# Minibinder design review: DNA-(apurinic or apyrimidinic site) lyase

The target was a DNA-(apurinic or apyrimidinic site) lyase from Eubacteriales.

Target sequence: MIHKNIKDLDLQQIAQSGQCFRMERQNSSTFSIIAYGEYLEITQHGEDYTLSCSEREFQKLWREYLDLDTDYGEIKNSIDTEDSYLISAANYGWGIRILKQDLWEMIITFLISQNNNIPRIRNSVRRLCEAVGEKRDTKQGSAYFTFPSPEAVLEAGPEVLGSLGLGYREKYICRMAESVVEGSLDLEKLKKADYESAHKELMLQYGIGRKVADCICLFGLYHVEAFPVDTHIKKILDLHYPEGFPYLRYQGYAGVLQQYMFYYDLNQEGREKKENTISYKRGCTA

Starting binder sequence: QEDYDLDDIDDALAFLDMVFNNPDKWAEFAVGMDVDDVKENIEDMPPDDQKAYAEEMYSELYE

Backbone model:
């Protein structure tokens, strides 16, 4: 158990930002994370954090995973002072970071994400890990399942994967596992590629379009200039940036800003529903 | 109604159309998703993928 003071981190915002699906709230202040085959419990009290790992494990895994060496305050301070929309989105999503997630996990996860919502993606990932991953025990005596390797997914095959409710995505997952195991998609080479090369290589794969490739580049390869565009982002760009989003101004980290806008838009829809139902409880909507 | 044979493409497409045009069923299946965007994506897919999505939708709504 270690203690850290961390600025610009909020676990609820990250868990709800659409980038990861194995970060779960355990109680009012504690989240669990499963990544790279390891399990973490992390408790937040303001800027003070308690992590259920050793200092060595923190330095080798969780510091990098949570992107703790990046100054998100500087990113937020770089936003054009005339862009009130983006400032509002960044203030709302103030604790979002781009997690440095496992490439293979992100490839499969974002295949699952197609024509799918966050709750069902979480369930599909959970079912996949329970069926094909490795069972491990936490120190508290509970169990978790690792994300299955490409070899494990390939060995499980269509019959096991077909029982998991993956729909049409099952065949993409099967073919992806085959490509990785056979070496036609070299993950180690992909990890070393620049954004343009990685994006192009990913789009050659069966079932990966532009948006999914950008998500994998952003979340699986940490190309933070990647800017995934789904229908939510497209509507934002049409409404707030009719002359175009200023990518050149935010060179090298536009993906962070995309996450602020994505999270803000998701919660605008939720707040609109709550405001229509219980608007008097908000009290601050003048 | 729940009497669709989803192995039959015409029944699968009819089921998809029923859900896409029923706001209550759509919201039950896919809260937070734009039905018009999903409809456009699915309508461009091969028949086997359309059937698979219909099966996914049926399972979520009725199983």
């Amino acid at each position: 158990m270690i203690h850290k003071n961390i600025k610009d981190l909020d676990l609820q915002q990250i868990a709800q930002s659409g980038q990861c699906f194995r970060m779960e709230r355990q109680n009012s202040s504690t989240f669990s994370i499963i990544a790279y085959g390891e399990y973490l419990e992390i408790t937040q009290h303001g800027e003070d954090y308690t992590l259920s790992c050793s200092e060595r494990e923190f330095q080798k895994l969780w510091r990098e995973y949570l992107d703790l060496d990046t100054d998100y305050g500087e990113i937020k301070n770089s936003i054009d002072t005339e862009d009130s929309y983006l400032i509002s989105a960044a203030n709302y999503g103030w604790g979002i970071r781009i997690l440095k997630q496992d490439l293979w996990e992100m490839i499969i996860t974002f295949l699952i994400s197609q024509n799918n919502n966050i709750p069902r993606i979480r369930n599909s990932v959970r079912r996949l890990c329970e069926a094909v991953g490795e069972k491990r025990d936490t120190k508290q005596g509970s169990a978790y399942f690792t994300f299955p390797s490409p070899e494990a997914v390939l060995e499980a095959g269509p019959e096991v994967l077909g029982s998991l409710g993956l729909g049409y995505r099952e065949k993409y997952i099967c073919r992806m596992a085959e490509s990785v195991v056979e070496g036609s998609l070299d993950l180690e080479k992909l990890k070393k590629a620049d954004y343009e090369s990685a994006h192009k290589e990913l789009m050659l794969q069966y079932g990966i379009g532009r948006k999914v490739a950008d998500c994998i580049c952003l979340f699986g390869l940490y190309h933070v200039e990647a800017f995934p565009v789904d229908t939510h982002i497209k509507k934002i760009l049409d409404l707030h940036y009719p002359e175009g989003f200023p990518y050149l101004r935010y060179q090298g980290y536009a993906g962070v800003l995309q996450q602020y806008m994505f999270y803000y838009d998701l919660n605008q829809e939720g707040r609109e529903k709550k405001e229509n139902t219980i608007s008097y409880k908000r009290g601050c909507t003048a | 109604q729940e009497d669709y044979d989803l192995d039959d493409i015409d029944d699968a497409l009819a089921f998809l159309d029923m859900v896409f045009n029923n706001p209550d069923k759509w919201a039950e299946f896919a809260v937070g998703m734009d039905v018009d965007d999903v409809k456009e994506n699915i309508e461009d897919m091969p028949p086997d993928d359309q059937k698979a999505y219909a099966e996914e939708m049926y399972s979520e709504l009725y199983e």

All structures and binding outcomes described here were computationally predicted, not measured.

## 1. K39R/M45L

Our model suggested that K39R/M45L enhanced recognition of the target, and both mutations were carried forward. Binder position 39, in helix 3, made no lasting target contact as lysine or arginine. In the following loop, Leu45 lay against target Tyr168 as methionine had, while binder Ile42 gained a contact with target Asn115. The less flexible leucine may have seated this region better, although neither mutation was tested alone.

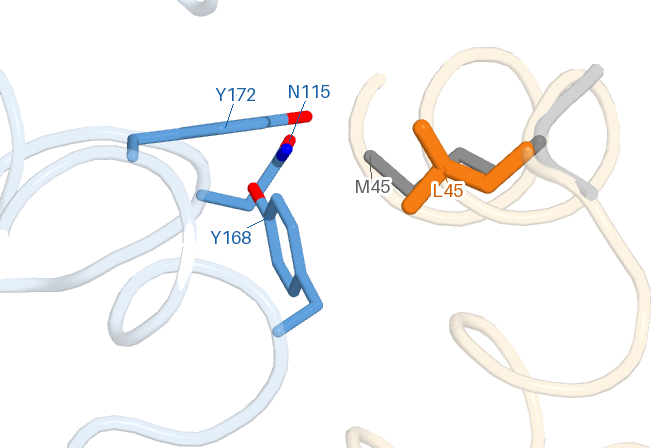
M45L is shown with the old side chain in gray, the new one in orange, and target Asn115, Tyr168 and Tyr172 in blue. The close-ups each come from a single predicted structure, whose polar contacts are dashed; a bond that most other predictions lack is treated as absent in the text.

## 2. P23D/L45M

With P23D/L45M, predicted binding was poorer than for the best design so far. Binder position 23, in helix 2, had no persistent target contact either way, and the restored Met45 still met target Tyr168. This fitted a preference for leucine at 45, though losing the proline could also have mattered.

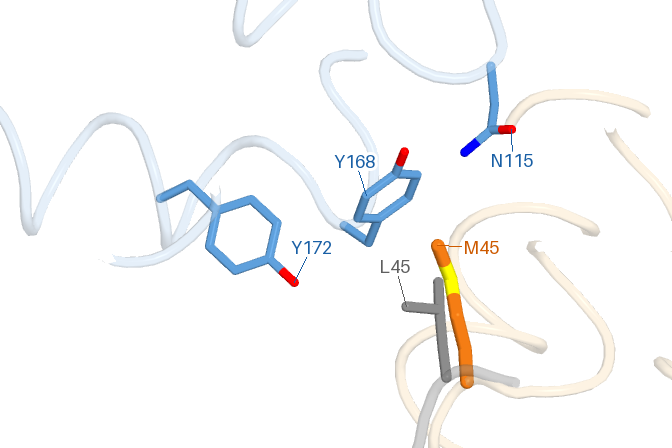
L45M is shown beside target Asn115, Tyr168 and Tyr172.

## 3. I42S/L45V

Our calculations indicated that I42S/L45V strongly disfavored complex formation. Binder Ile42, in helix 3, had rested against target Asn115 and Tyr168, and Leu45 had shared that tyrosine. The variant could not be placed reliably, so its contacts were unknown. Shortening both side chains and making one polar probably stripped hydrophobic cover from the ring.

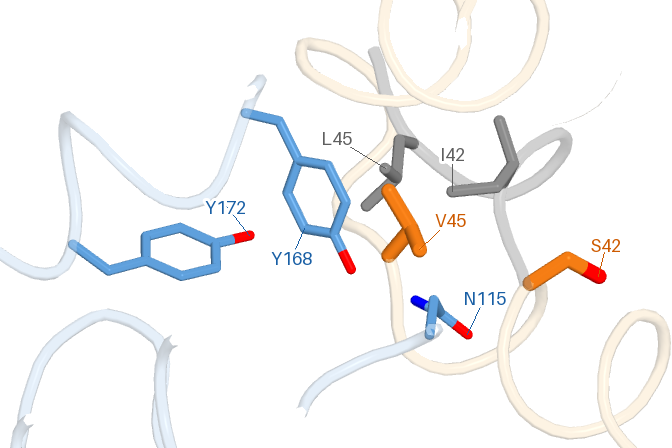
I42S/L45V is shown with target Asn115, Tyr168 and Tyr172.

## 4. M33Q/D37S

Versus the best design so far, M33Q/D37S was predicted to bind worse. In the binder loop before helix 3, Gln33 gained a hydrogen bond to the backbone of target Asn116 but lost methionine's contact with Asn115. In helix 3, Ser37 still touched target Thr231, without aspartate's hydrogen bond to it or its salt bridge to target Lys235. The new bond apparently did not repay those losses.

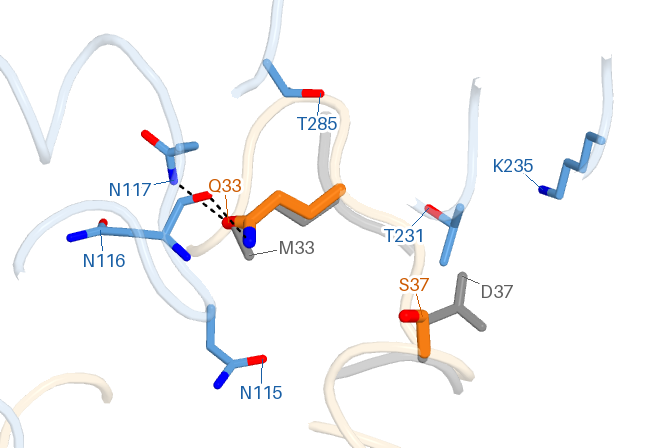
M33Q/D37S is shown with target residues including Asn115, Asn116, Thr231 and Lys235.

## 5. A30K/N41T

A30K/N41T left the design a much weaker predicted binder. Binder loop position 30 only grazed target Asn117 before and after, while Thr41, in helix 3, lost asparagine's hydrogen bond to target Asn115. The binder shifted: its Val31 and Val38 settled against Asn115, but Phe29 left target Arg120 and Val31 lost its backbone hydrogen bond to Asn117. Either mutation could have driven the move.

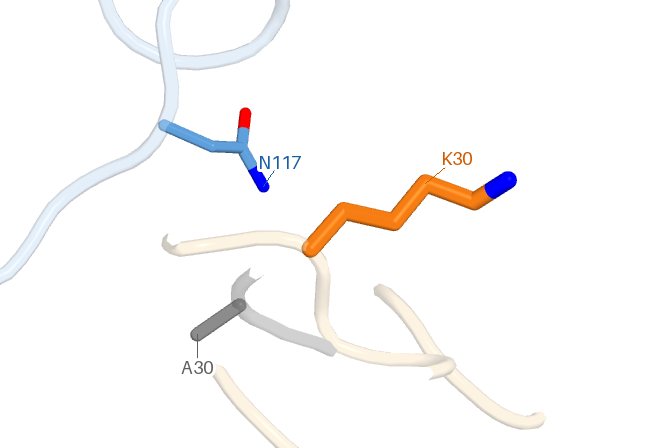
A30K is shown near target Asn117, with the old binder laid onto the new pose.

## 6. N41Q/E56I

Given N41Q/E56I, the variant was expected to fall far short of the best design so far in binding. No dependable bound arrangement emerged. Binder Glu56, in helix 4, had formed salt bridges with target Arg120 and Arg169, which isoleucine cannot do. The longer Gln41 may also have misplaced the amide that had bonded to target Asn115.

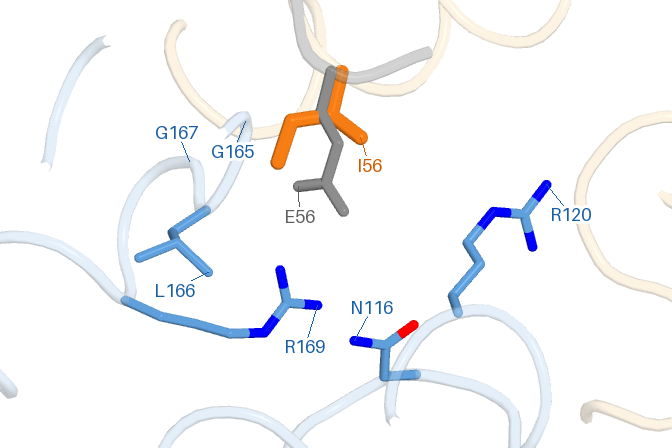
E56I is shown with target residues including Arg120 and Arg169.

## 7. V38S/N41S

Our model suggested that V38S/N41S hindered recognition of the target. In binder helix 3, position 38 remained in marginal contact with target Asn115, and Ser41 kept a hydrogen bond to that residue, yet the binder moved. Preserving the bond was therefore not enough; serine's shorter reach or the loss of valine's nonpolar bulk may have altered the fit.

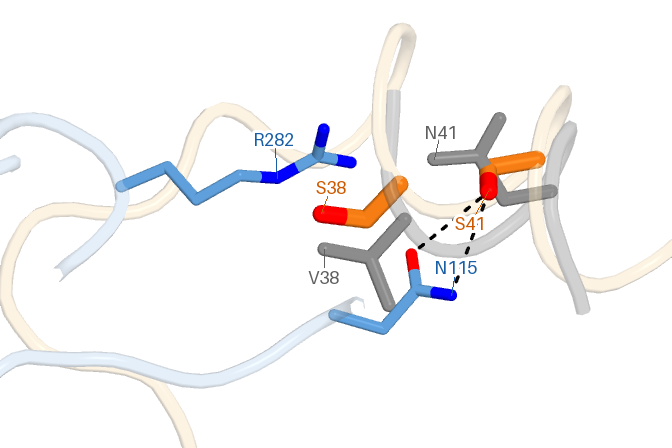
V38S/N41S is shown with target Asn115 and Arg282.

## 8. D37E/L45V

With D37E/L45V, binding was predicted to be far poorer. The complex was too uncertain to show what became of binder Asp37's bonds to target Thr231 and Lys235, or Leu45's contact with target Tyr168. Both variants containing Val45 had now fared badly, suggesting that valine was too short to cover the ring, though each carried another mutation.

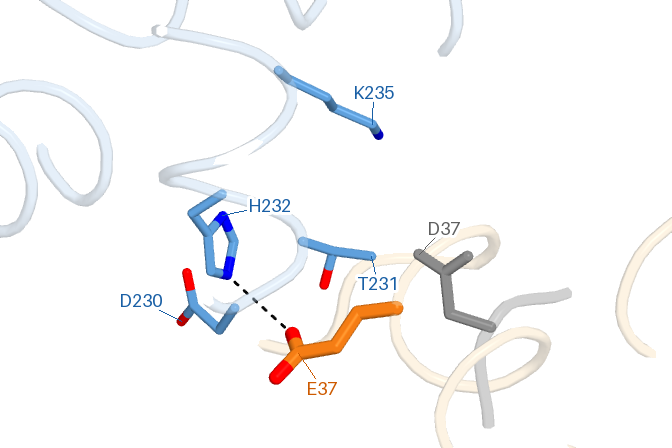
D37E is shown with target Asp230, Thr231, His232 and Lys235.

## 9. F29H/N41Y

Our calculations indicated that F29H/N41Y heavily disfavored complex formation, and they gave no trustworthy placement. Binder Phe29, in helix 2, had leaned on target Arg120, and Asn41 had bonded to target Asn115. Histidine offers less nonpolar surface, and tyrosine may have crowded a site suited to a small amide, but these effects could not be separated.

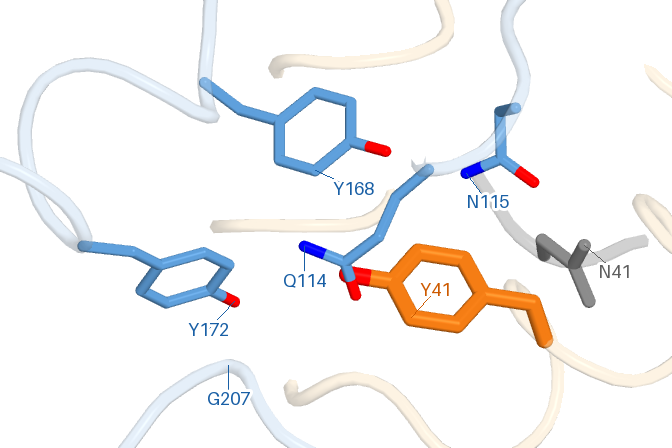
N41Y is shown with target residues including Gln114, Asn115, Tyr168 and Tyr172.

## 10. D37E/E56S

D37E/E56S was modelled as binding worse than the best design so far, still the K39R/M45L variant. Binder Glu37 kept the hydrogen bond to target Thr231 but lost the salt bridge to Lys235. Binder Ser56 traded salt bridges with target Arg120 and Arg169 for a hydrogen bond to the backbone of target Gly165. Lost charge pairing was a plausible cause.

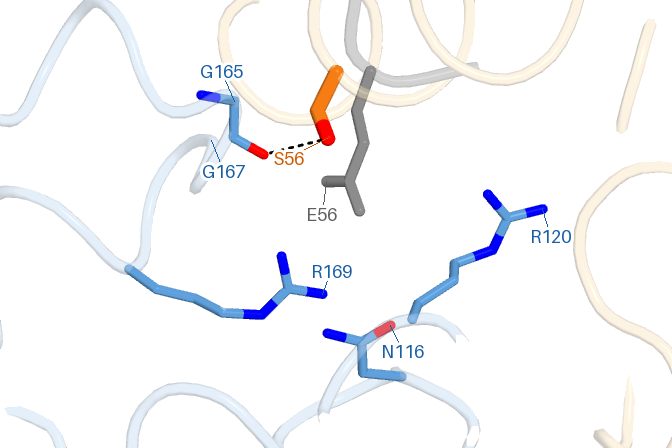
E56S is shown with target residues including Arg120, Gly165 and Arg169.

## 11. M33L/D49F

M33L/D49F made the design a stronger predicted binder, and both mutations were kept. In binder helix 4, Phe49 gave up aspartate's salt bridge to target Lys171 but lay against Tyr168, Lys171 and Tyr172. An aromatic ring plausibly suited these tyrosines and the lysine's hydrocarbon stem. Binder Leu33 stayed on target Asn115 and Asn116 and exchanged Asn117 for Cys284, while binder Val31 and Val38 gained contacts with target Tyr280 and Asn115, respectively. Neither mutation could be credited alone.

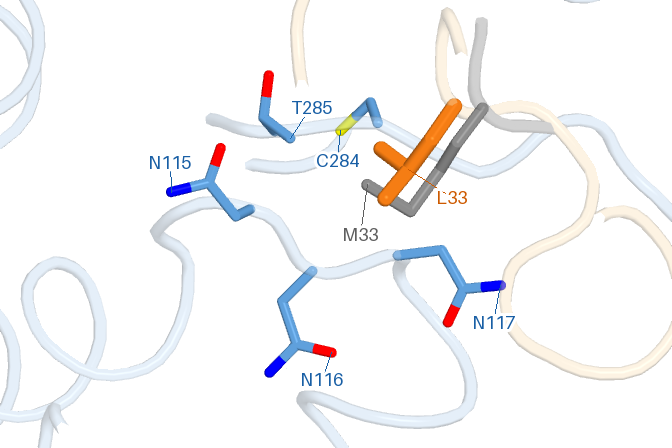
M33L is shown with target Asn115, Asn116, Asn117, Cys284 and Thr285.

## 12. D34P/V38I

Given D34P/V38I, the variant was expected to trail the new best design in binding. Binder loop residue Asp34 had formed a salt bridge with target Lys235, whereas proline merely brushed target Thr231. Binder Ile38 met target Asn115 as valine had. The missing charge was the clearest change, though proline may also have strained the loop.

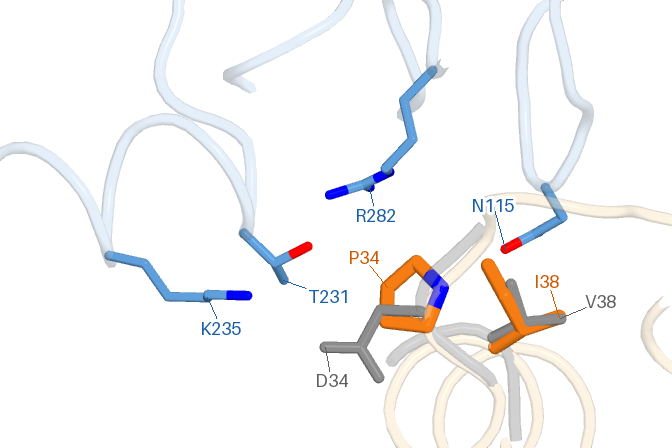
D34P/V38I is shown with target Asn115, Thr231, Lys235 and Arg282.

## 13. E43S/E60V

Our model suggested that E43S/E60V made little difference to recognition, and it was not adopted. Binder position 43, in helix 3, held no stable target contact either way. In helix 4, Val60 lost glutamate's salt bridge and most of its contact with target Arg120. The backbone of binder Phe29 gained a hydrogen bond to that arginine, perhaps compensating.

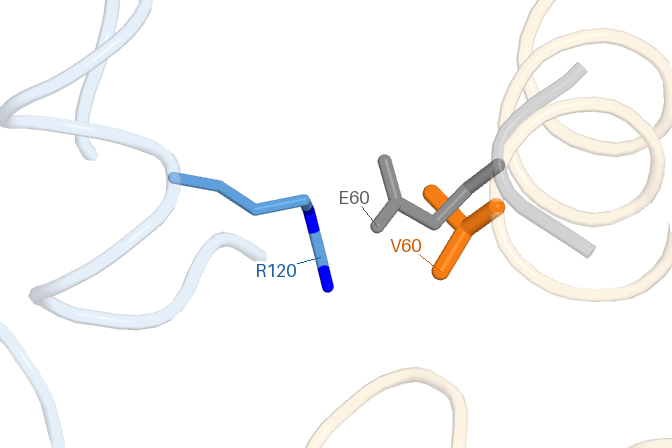
E60V is shown beside target Arg120.

## 14. A30G/D37E

With A30G/D37E, predicted binding was better, and both mutations were carried forward. Binder Gly30 lost alanine's glancing contact with target Asn117, and Glu37 bonded to target Thr231 as aspartate had. Binder Phe29 gained a backbone hydrogen bond to target Arg120 and binder Ile42 reached target Tyr168, although Glu60 lost its salt bridge to Arg120. Glycine may have let the loop relax, but contacts at the mutated positions did not explain the gain.

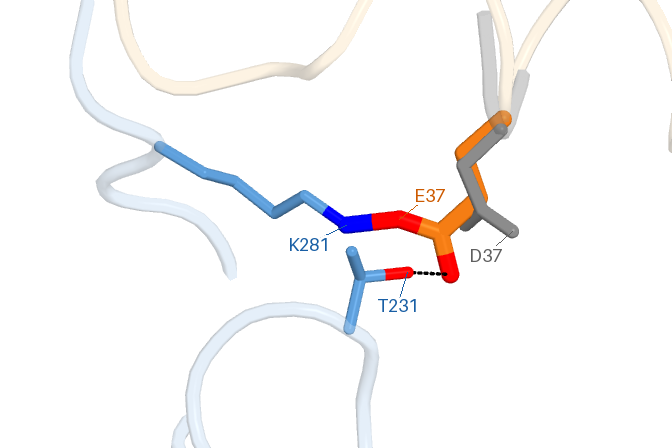
D37E is shown with target Thr231 and Lys281.

## 15. D48I/F49P

Our calculations indicated that D48I/F49P disfavored complex formation. In binder helix 4, Ile48 lost aspartate's faint contact with target Lys171. Pro49 only skimmed target Tyr168, where phenylalanine had covered Tyr168, Lys171 and Tyr172, and binder Glu56 lost its salt bridge to target Arg120. Removing the ring probably hurt, and proline may have disturbed the helix.

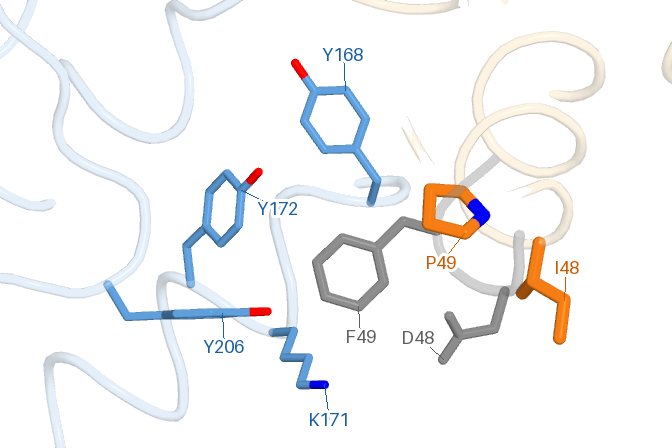
D48I/F49P is shown with target Tyr168, Lys171, Tyr172 and Tyr206.

## The best design and what the target wants

Variant 14 was the best overall, carrying A30G/M33L/D37E/K39R/M45L/D49F. Its interface was modelled confidently, and its predicted binding was far better than that of the starting design.

Final binder sequence: QEDYDLDDIDDALAFLDMVFNNPDKWAEFGVGLDVDEVRENIEDLPPDFQKAYAEEMYSELYE

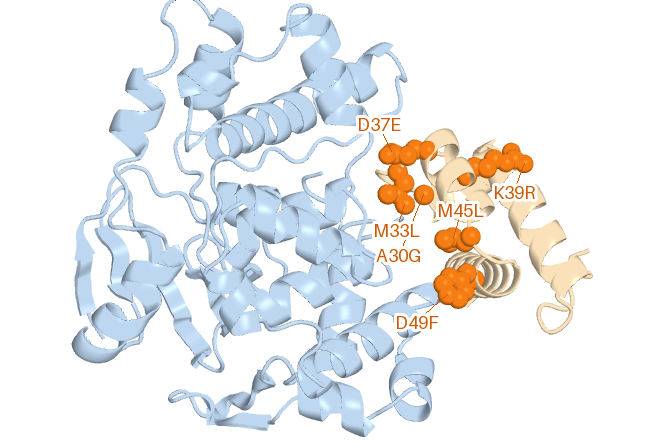
The final complex is shown with the target in pale blue, the binder in pale orange, and side chains that differ from the start as orange spheres.

The predictions favored hydrophobic cover around target Tyr168, supplied by binder Ile42, Leu45, Ala52 and Tyr53, with Phe49 extending it to target Lys171 and Tyr172. Along the target's Asn115 to Asn117 loop, they favored hydrogen bonds from binder Asn41, Tyr53 and the Val31 backbone, flanked by nonpolar Leu33 and Val38. They also favored an acid at binder position 56 for target Arg120 and Arg169, Phe29 against Arg120, and retention of Asp34. Either acid at binder position 37 could bond to target Thr231, while the charge at 60 appeared dispensable.

The predictions argued against small side chains at binder positions 42 and 45, proline at 34 or 49, and neutral residues at 56. Every variant that replaced Asn41 also fared worse. Because mutations were always paired, these preferences for individual positions remained inferences.